# Nanobody mutations against an Asp23/Gls24 family protein

The target was an Asp23/Gls24 family envelope stress response protein from Nocardiopsaceae, or possibly one domain of it.

Target sequence: MAAADGDPGEVARRLVREAERFPDVVELSSGGFGTLTTPVPGGRVLGVAVRDDSVEVGVVVRFGRPLPEIAAELRRGLTPVAGGRTVHVSVEDVVAGLRDGARTGG

Starting nanobody binder (numbered sequentially, not by an antibody scheme): QVQLAESGGGLVQPGGSLRLSCSASGGFFRLMIMGWYRQAPGKQRELVASIIDGGKITTNYADSVKGRFTISRDNVEKRVYLEMNNLKPEDTAVYYCNADYLGENYWGQGTQVTVSS

Predicted starting complex, target first:
Amino acid sequence: MAAADGDPGEVARRLVREAERFPDVVELSSGGFGTLTTPVPGGRVLGVAVRDDSVEVGVVVRFGRPLPEIAAELRRGLTPVAGGRTVHVSVEDVVAGLRDGARTGG
Amino acid sequence: QVQLAESGGGLVQPGGSLRLSCSASGGFFRLMIMGWYRQAPGKQRELVASIIDGGKITTNYADSVKGRFTISRDNVEKRVYLEMNNLKPEDTAVYYCNADYLGENYWGQGTQVTVSS
């Protein structure tokens, strides 16, 4: 029960899976100080820090759409999988063009 | 969603070297535990080397390849490499790129490495 709902690693995994659905997000980023991470077996999930009452998600986004719109969409989309935690989104970088080969290759 | 493609296999003489490359697409590459496995005829697939970027790069190697093989990753190009030196006939196998992405395993098609005179 607590592990399924409150387990930071599982919450982090769910957040990553959901973030994949946002075409504006090309990578996750641990931030300038490397602190946006969550421990998991064998290492850590970079770009997501799961805390008791909040999560912080660092993202690298594709240039084009207004950043506040992207951040708001991410917050809204990630909230249902955050386990009751407030979602904070940090846009860590903006890149031009296509970086994700899966979208191009698919 | 995660797709992997290997290259770099081939035929080499004992004592020779090869460098395998694997490109990854789909998902967030930095979050993948990348690895190389190999399978020789009549044997089970075995781990050769793995590499994780948990903020600090951590590598693991099968005893049979330590000191001869080096795994590395390029997070910008979304590639993982296996540098194989001092190759021996027992290294002959199909080598598979693997990604453990959030608890699910993805595999490439494999690339043949043959060590023979």

All structures and outcomes were computed rather than measured, with each effect inferred by comparing predicted interfaces.

## Trial 1: Lys56Gly

Lys56Gly produced essentially no predicted change from the template (the best design so far, here the starting binder). Neither lysine nor glycine at this CDR2 position made a stable contact with the target, so the long, charged side chain appeared dispensable. The mutation was not kept.

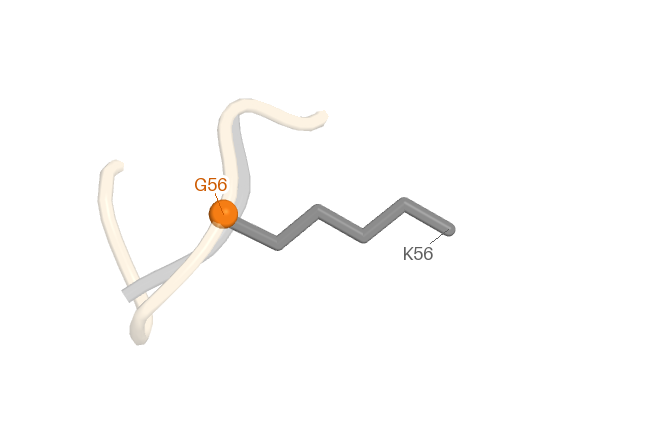
Lys56Gly, with the old binder overlaid on the new pose and no target residue near enough to draw; close-ups show old side chains in gray, new ones in orange and target residues in blue. Here and below, any dashes link polar atoms that lie close in one sampled model; the text counts only contacts that most of the models share.

## Trial 2: Leu31Phe

Introduced into CDR1, Leu31Phe was a large setback for predicted binding. The binder's Leu31 had rested against a hydrophobic patch formed by target Val16, Leu28 and Leu46, whereas the variant could not be placed reliably. Phenylalanine is also hydrophobic, but its larger, rigid ring may not have fitted the space.

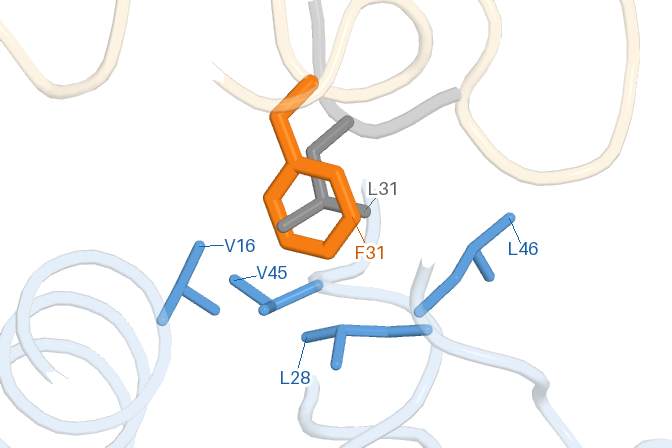
Leu31Phe with target Val16, Leu28, Val45 and Leu46.

## Trial 3: Phe29Arg

With Phe29Arg, predicted binding worsened sharply. Binder Phe29, in CDR1, had only grazed target Glu27, and although arginine could in principle pair with that acid, no dependable pose emerged. So slight a contact did not explain the loss; the phenylalanine may instead have supported the shape of its loop.

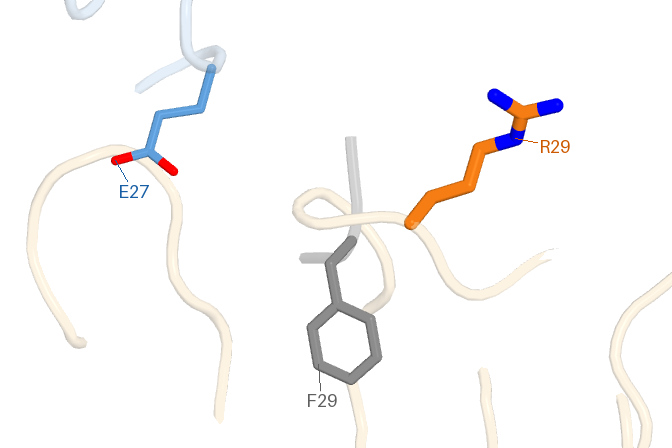
Phe29Arg with target Glu27.

## Trial 4: Tyr101Leu

Tyr101Leu was a large predicted regression from the template. In the binder's CDR3, Tyr101 had formed a hydrogen bond with Glu20 on a target helix. Leucine has no side-chain group able to donate that bond, which may be why the variant's position on the target was uncertain.

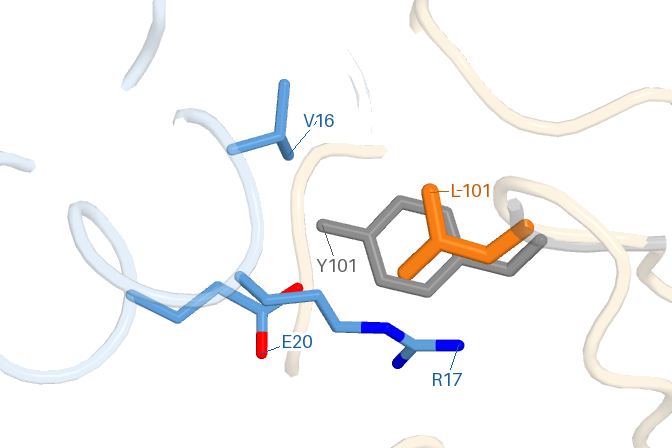
Tyr101Leu overlaid on the earlier pose, with target Val16, Arg17 and Glu20.

## Trial 5: Tyr101Gly

Introducing Tyr101Gly was a major setback for modelled binding, and no credible complex was obtained. Glycine removed the ring along with the hydroxyl that could bond to target Glu20, and may also have loosened CDR3. Together with the leucine result, this suggested a need for tyrosine's reach and polar tip.

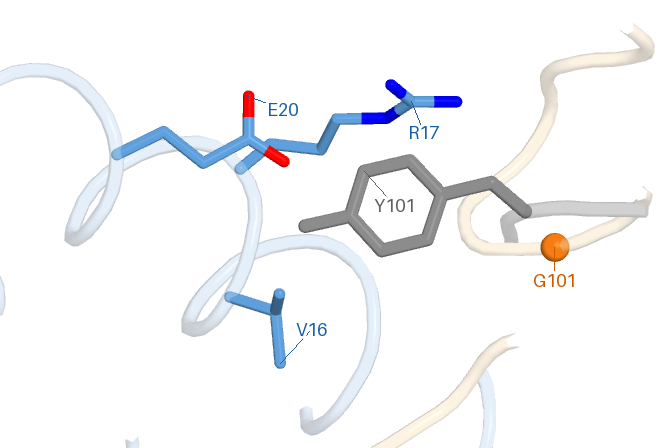
Tyr101Gly overlaid on the earlier pose, with target Val16, Arg17 and Glu20.

## Trial 6: Ile33Thr/Lys56Gly

With Ile33Thr/Lys56Gly, predicted binding improved, and this variant became the template. Neither binder position, 33 in CDR1 or 56 in CDR2, held a persistent target contact before or after, so direct contacts did not explain the gain. Because Lys56Gly alone had been neutral, the smaller, more polar threonine was the likelier cause, although it may have depended on the glycine.

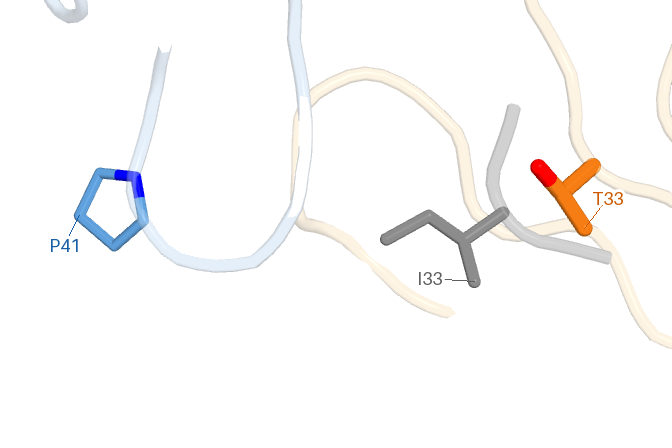
Ile33Thr with target Pro41.

## Trial 7: Phe29His

Phe29His was predicted to fall far below the new template. The binder's marginal contact with target Glu27 gave way to an unresolved pose. Histidine retains an aromatic ring but is smaller and more polar, so, as with arginine, lost hydrophobic support for CDR1 was a possible explanation.

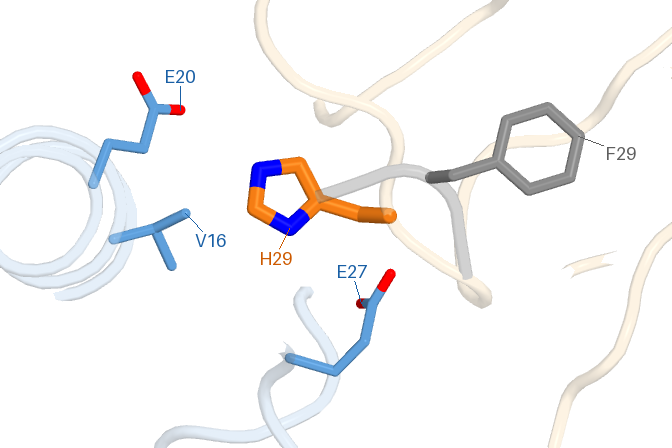
Phe29His overlaid on the earlier pose, with target Val16, Glu20 and Glu27.

## Trial 8: Phe28Leu/Arg30Lys

Introduced together into CDR1, Phe28Leu/Arg30Lys severely weakened predicted binding and left no trustworthy pose. Binder Phe28 had lain between target helix residues Val16, Ala19 and Glu20 and the stretch from Val25 to Leu28, while binder Arg30 had only brushed target Glu27. Leucine might have underfilled that broad site, but the two mutations were not tested separately.

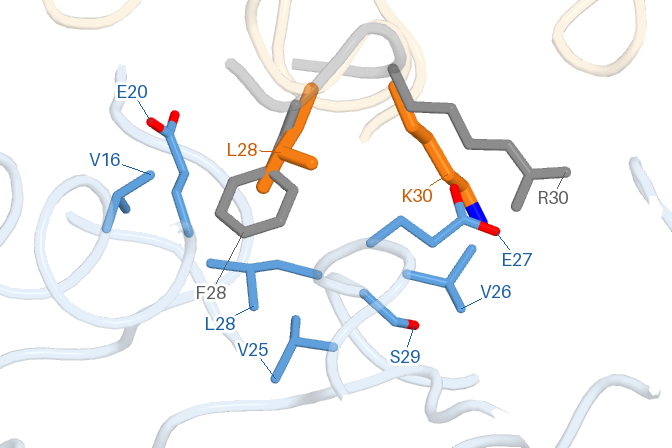
Phe28Leu/Arg30Lys with target Val16, Glu20 and Val25 through Ser29.

## Trial 9: Phe29Tyr/Leu31Phe

With Phe29Tyr/Leu31Phe, modelled binding worsened greatly. In the template, binder Phe29 had skimmed target Glu27 and binder Leu31 had met target Val16, Leu28 and Leu46; the variant had no well-defined placement. Leu31Phe had already been highly damaging alone, so the effect of adding a hydroxyl at position 29 remained unknown.

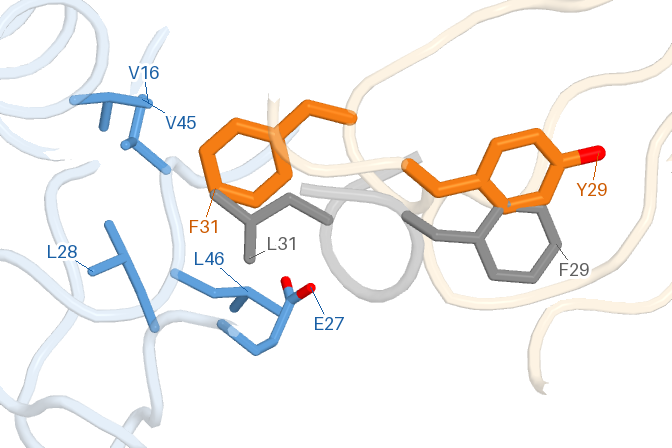
Phe29Tyr/Leu31Phe with target Val16, Glu27, Leu28, Val45 and Leu46.

## Trial 10: Tyr101Asp/Tyr106Trp

Tyr101Asp/Tyr106Trp was a steep predicted regression, with no reliable pose. In the template's CDR3, Tyr101 lay against target Arg17 and Glu20 and hydrogen-bonded to the latter, while Tyr106 hydrogen-bonded to target Arg17. Both hydroxyls were removed, and the short, acidic aspartate may have been repelled by target Glu20. This fitted the earlier sensitivity of position 101, although a contribution from the tryptophan could not be excluded.

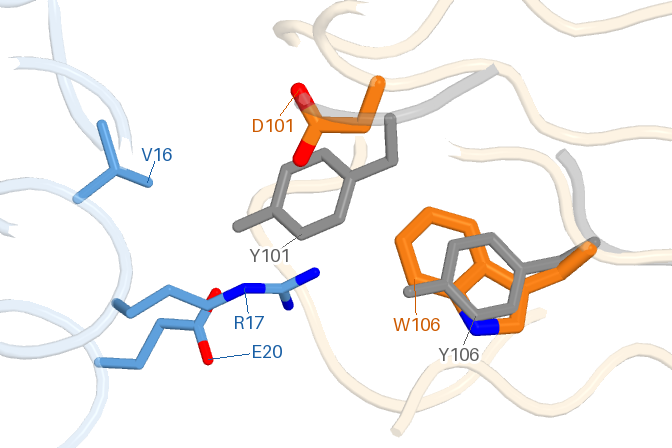
Tyr101Asp/Tyr106Trp overlaid on the earlier pose, with target Val16, Arg17 and Glu20.

## Trial 11: Leu102Asn

Introduced into CDR3, Leu102Asn was a setback for predicted binding. Binder Leu102 had nestled against target Arg13, Val16 and Arg17, with a backbone hydrogen bond to Arg13. Asparagine bonded to the backbone of target Arg13 and still touched that residue and Val16, but it lost the Arg17 contact and the pose shifted. A polar amide was probably a poorer match for valine and the nonpolar stems of the arginines.

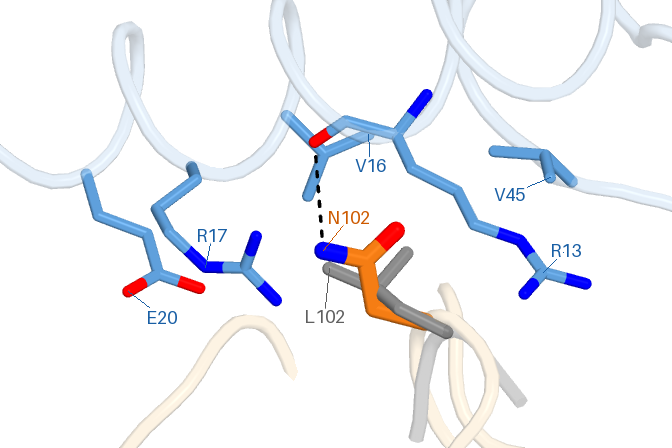
Leu102Asn with target Arg13, Val16, Arg17, Glu20 and Val45.

## Trial 12: Phe29Gln/Leu102Phe

With Phe29Gln/Leu102Phe, predicted binding deteriorated severely. Neither binder Phe29's light touch on target Glu27 nor binder Leu102's contacts with target Arg13, Val16 and Arg17 had a counterpart that could be modelled with confidence. Glutamine was another polar replacement at a sensitive position, and phenylalanine might have crowded the target helix; either could have been responsible.

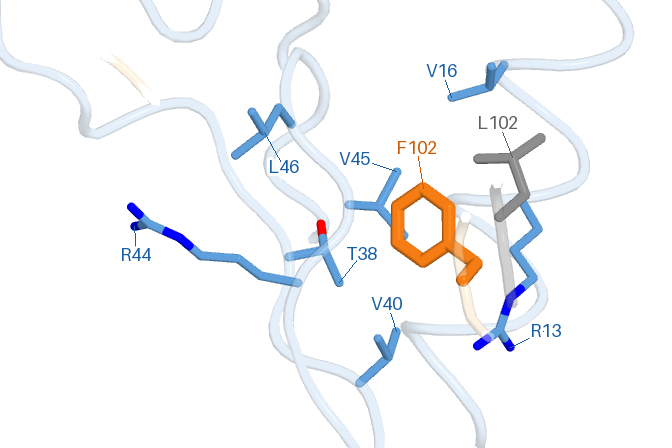
Leu102Phe overlaid on the earlier pose, with target Arg13, Val16, Thr38, Val40, Arg44, Val45 and Leu46.

## Trial 13: Tyr106Gly

Tyr106Gly gave no appreciable predicted change from the template and was not adopted. Binder Tyr106 had hydrogen-bonded to target Arg17, whereas glycine made no lasting contact. That bond therefore appeared expendable, unlike the tyrosine at binder position 101.

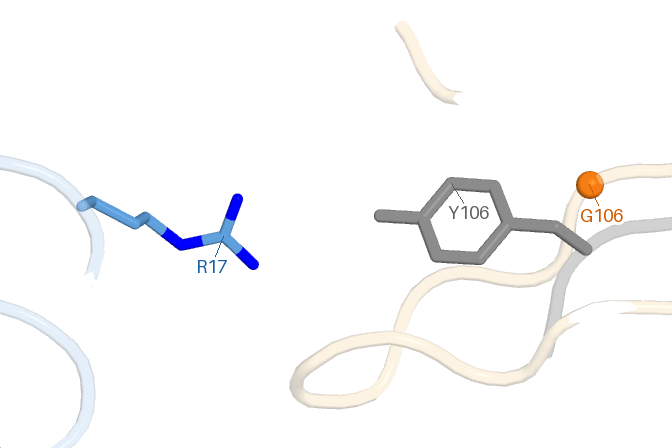
Tyr106Gly with target Arg17.

## Trial 14: Leu31Met/Tyr101Leu

Introducing Leu31Met/Tyr101Leu was a large setback for computed binding, leaving the pose undetermined. The pair altered both the binder's hydrophobic contact with target Val16, Leu28 and Leu46 and its tyrosine contact with target Arg17 and Glu20. Tyr101Leu alone had caused a similar loss, so little could be inferred about methionine from this trial.

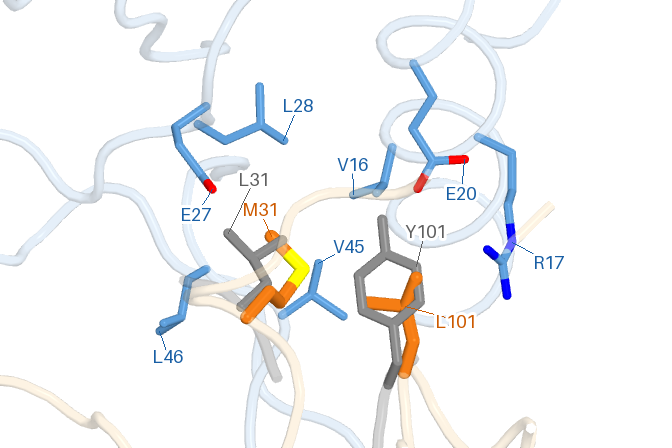
Leu31Met/Tyr101Leu with target Val16, Arg17, Glu20, Glu27, Leu28, Val45 and Leu46.

## Trial 15: Phe29Lys/Glu104Tyr

With Phe29Lys/Glu104Tyr, predicted binding was far worse and no convincing pose was found. In this template, binder Phe29 only just reached target Glu27, and Glu104 in CDR3 only just reached target Arg17, its salt-bridge partner in the starting design. Lysine echoed the unfavorable arginine at position 29, while tyrosine removed a complementary charge; their effects could not be separated.

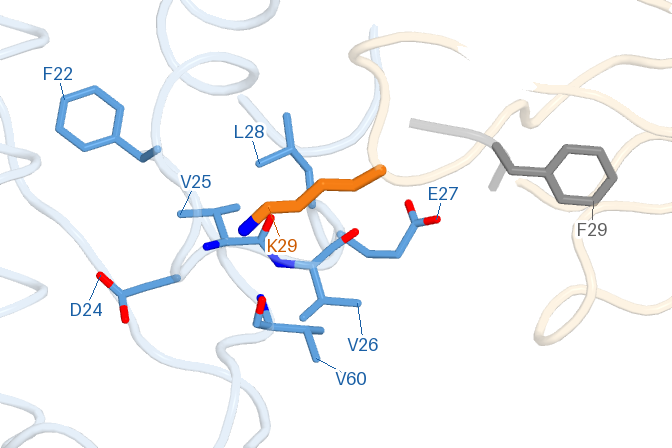
Phe29Lys overlaid on the earlier pose, with target Phe22, Asp24 through Leu28, and Val60.

## Trial 16: Ile52Ser

Ile52Ser was a predicted improvement on the template and was carried forward. Neither residue at this CDR2 position contacted the target consistently, but the neighboring binder Asp53 gained a salt bridge with target Arg44. Replacing a bulky, branched side chain with a small, polar one may have let the loop bring its aspartate within reach.

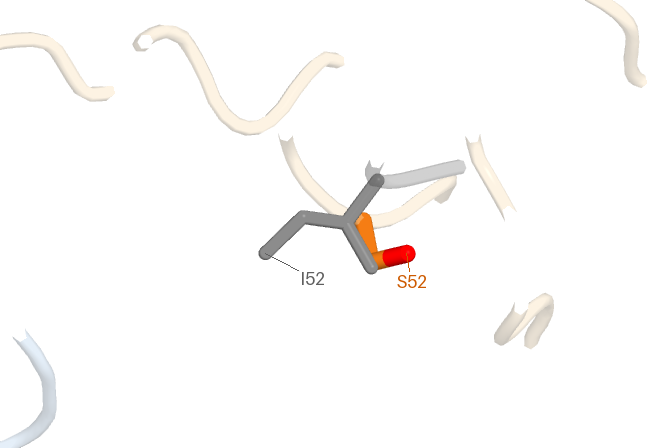
Ile52Ser, with no target residue near enough to draw.

## Trial 17: Gly27Ser/Tyr101Leu

Introduced into this template, Gly27Ser/Tyr101Leu was a severe setback for predicted binding, and the binder could not be positioned with confidence. Its CDR1 residue Gly27 had made a glancing contact with target Glu20, the hydrogen-bond partner of binder Tyr101. Losing the tyrosine was probably sufficient, as in trial 4, leaving the effect of serine unresolved.

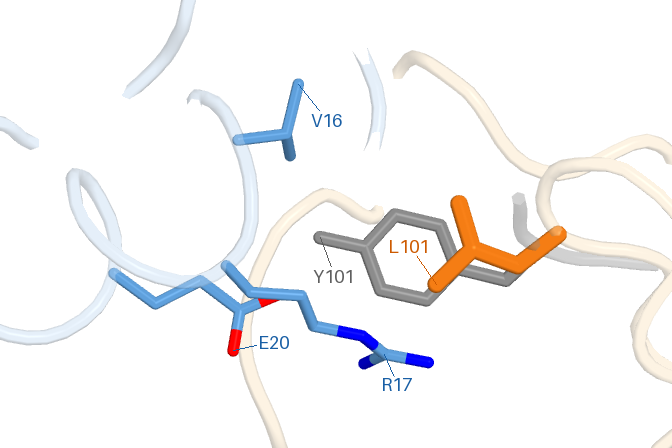
Tyr101Leu overlaid on the earlier pose, with target Val16, Arg17 and Glu20.

## Trial 18: Leu31Met

With Leu31Met, predicted binding worsened. Methionine kept the contacts with target Val16 and Leu46 but lost that with target Leu28, and the salt bridge between binder Asp53 and target Arg44 also disappeared. The flexible, unbranched side chain probably fitted the patch less snugly than leucine, although it was better tolerated than phenylalanine had been.

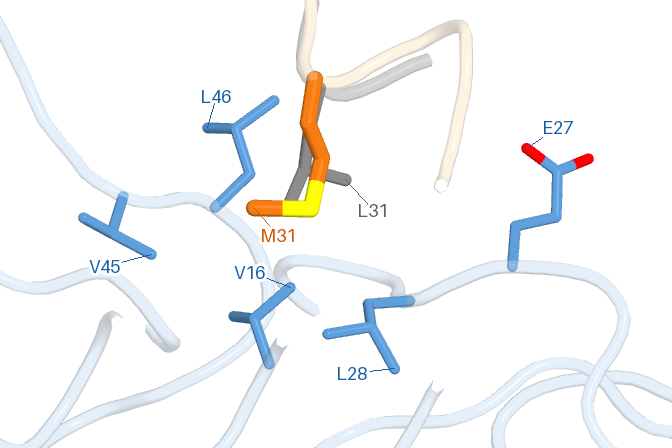
Leu31Met with target Val16, Glu27, Leu28, Val45 and Leu46.

## Final design

The best design came from trial 16 and carried Ile33Thr/Ile52Ser/Lys56Gly. It was predicted to bind far better than the starting nanobody, with moderate confidence in its interface.

Final sequence: QVQLAESGGGLVQPGGSLRLSCSASGGFFRLMTMGWYRQAPGKQRELVASISDGGGITTNYADSVKGRFTISRDNVEKRVYLEMNNLKPEDTAVYYCNADYLGENYWGQGTQVTVSS

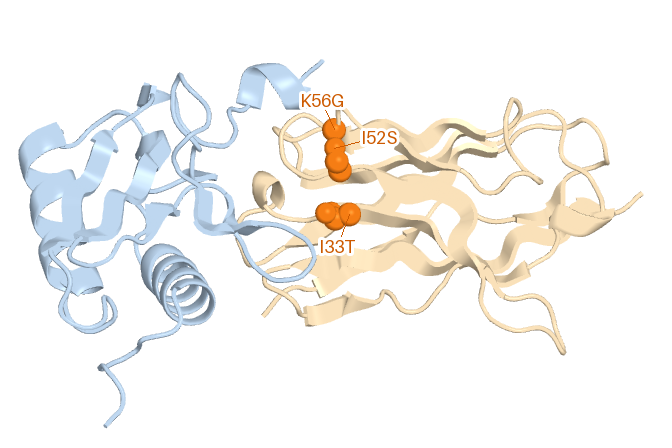
The final complex, with the target in pale blue, the binder in pale orange and side chains that differ from the start as orange spheres.

## What the predictions favored

The predictions favored a closely fitted hydrophobic center around target Val16. Binder Phe28 supplied a broad ring between the target helix and the Val25–Leu28 stretch, although it was never changed alone. Leucine suited binder position 31, against target Val16, Leu28 and Leu46, and position 102, against target Arg13, Val16 and Arg17.

Around this center, the models favored a tyrosine at binder position 101, able to hydrogen-bond to target Glu20. Acidic binder residues complemented the target's arginines, Asp53 pairing with Arg44 and Glu104 with Arg17, and binder Arg30 added a backbone hydrogen bond to target Glu27. Binder Tyr106 also bonded to target Arg17 but appeared optional. The gains came with smaller residues at binder positions lacking stable target contacts: Ser52, and Thr33 together with Gly56.

The predictions argued against phenylalanine or methionine at binder position 31, asparagine at 102, leucine or glycine at 101, and polar or charged replacements for Phe29, which mattered despite its minimal contact with the target.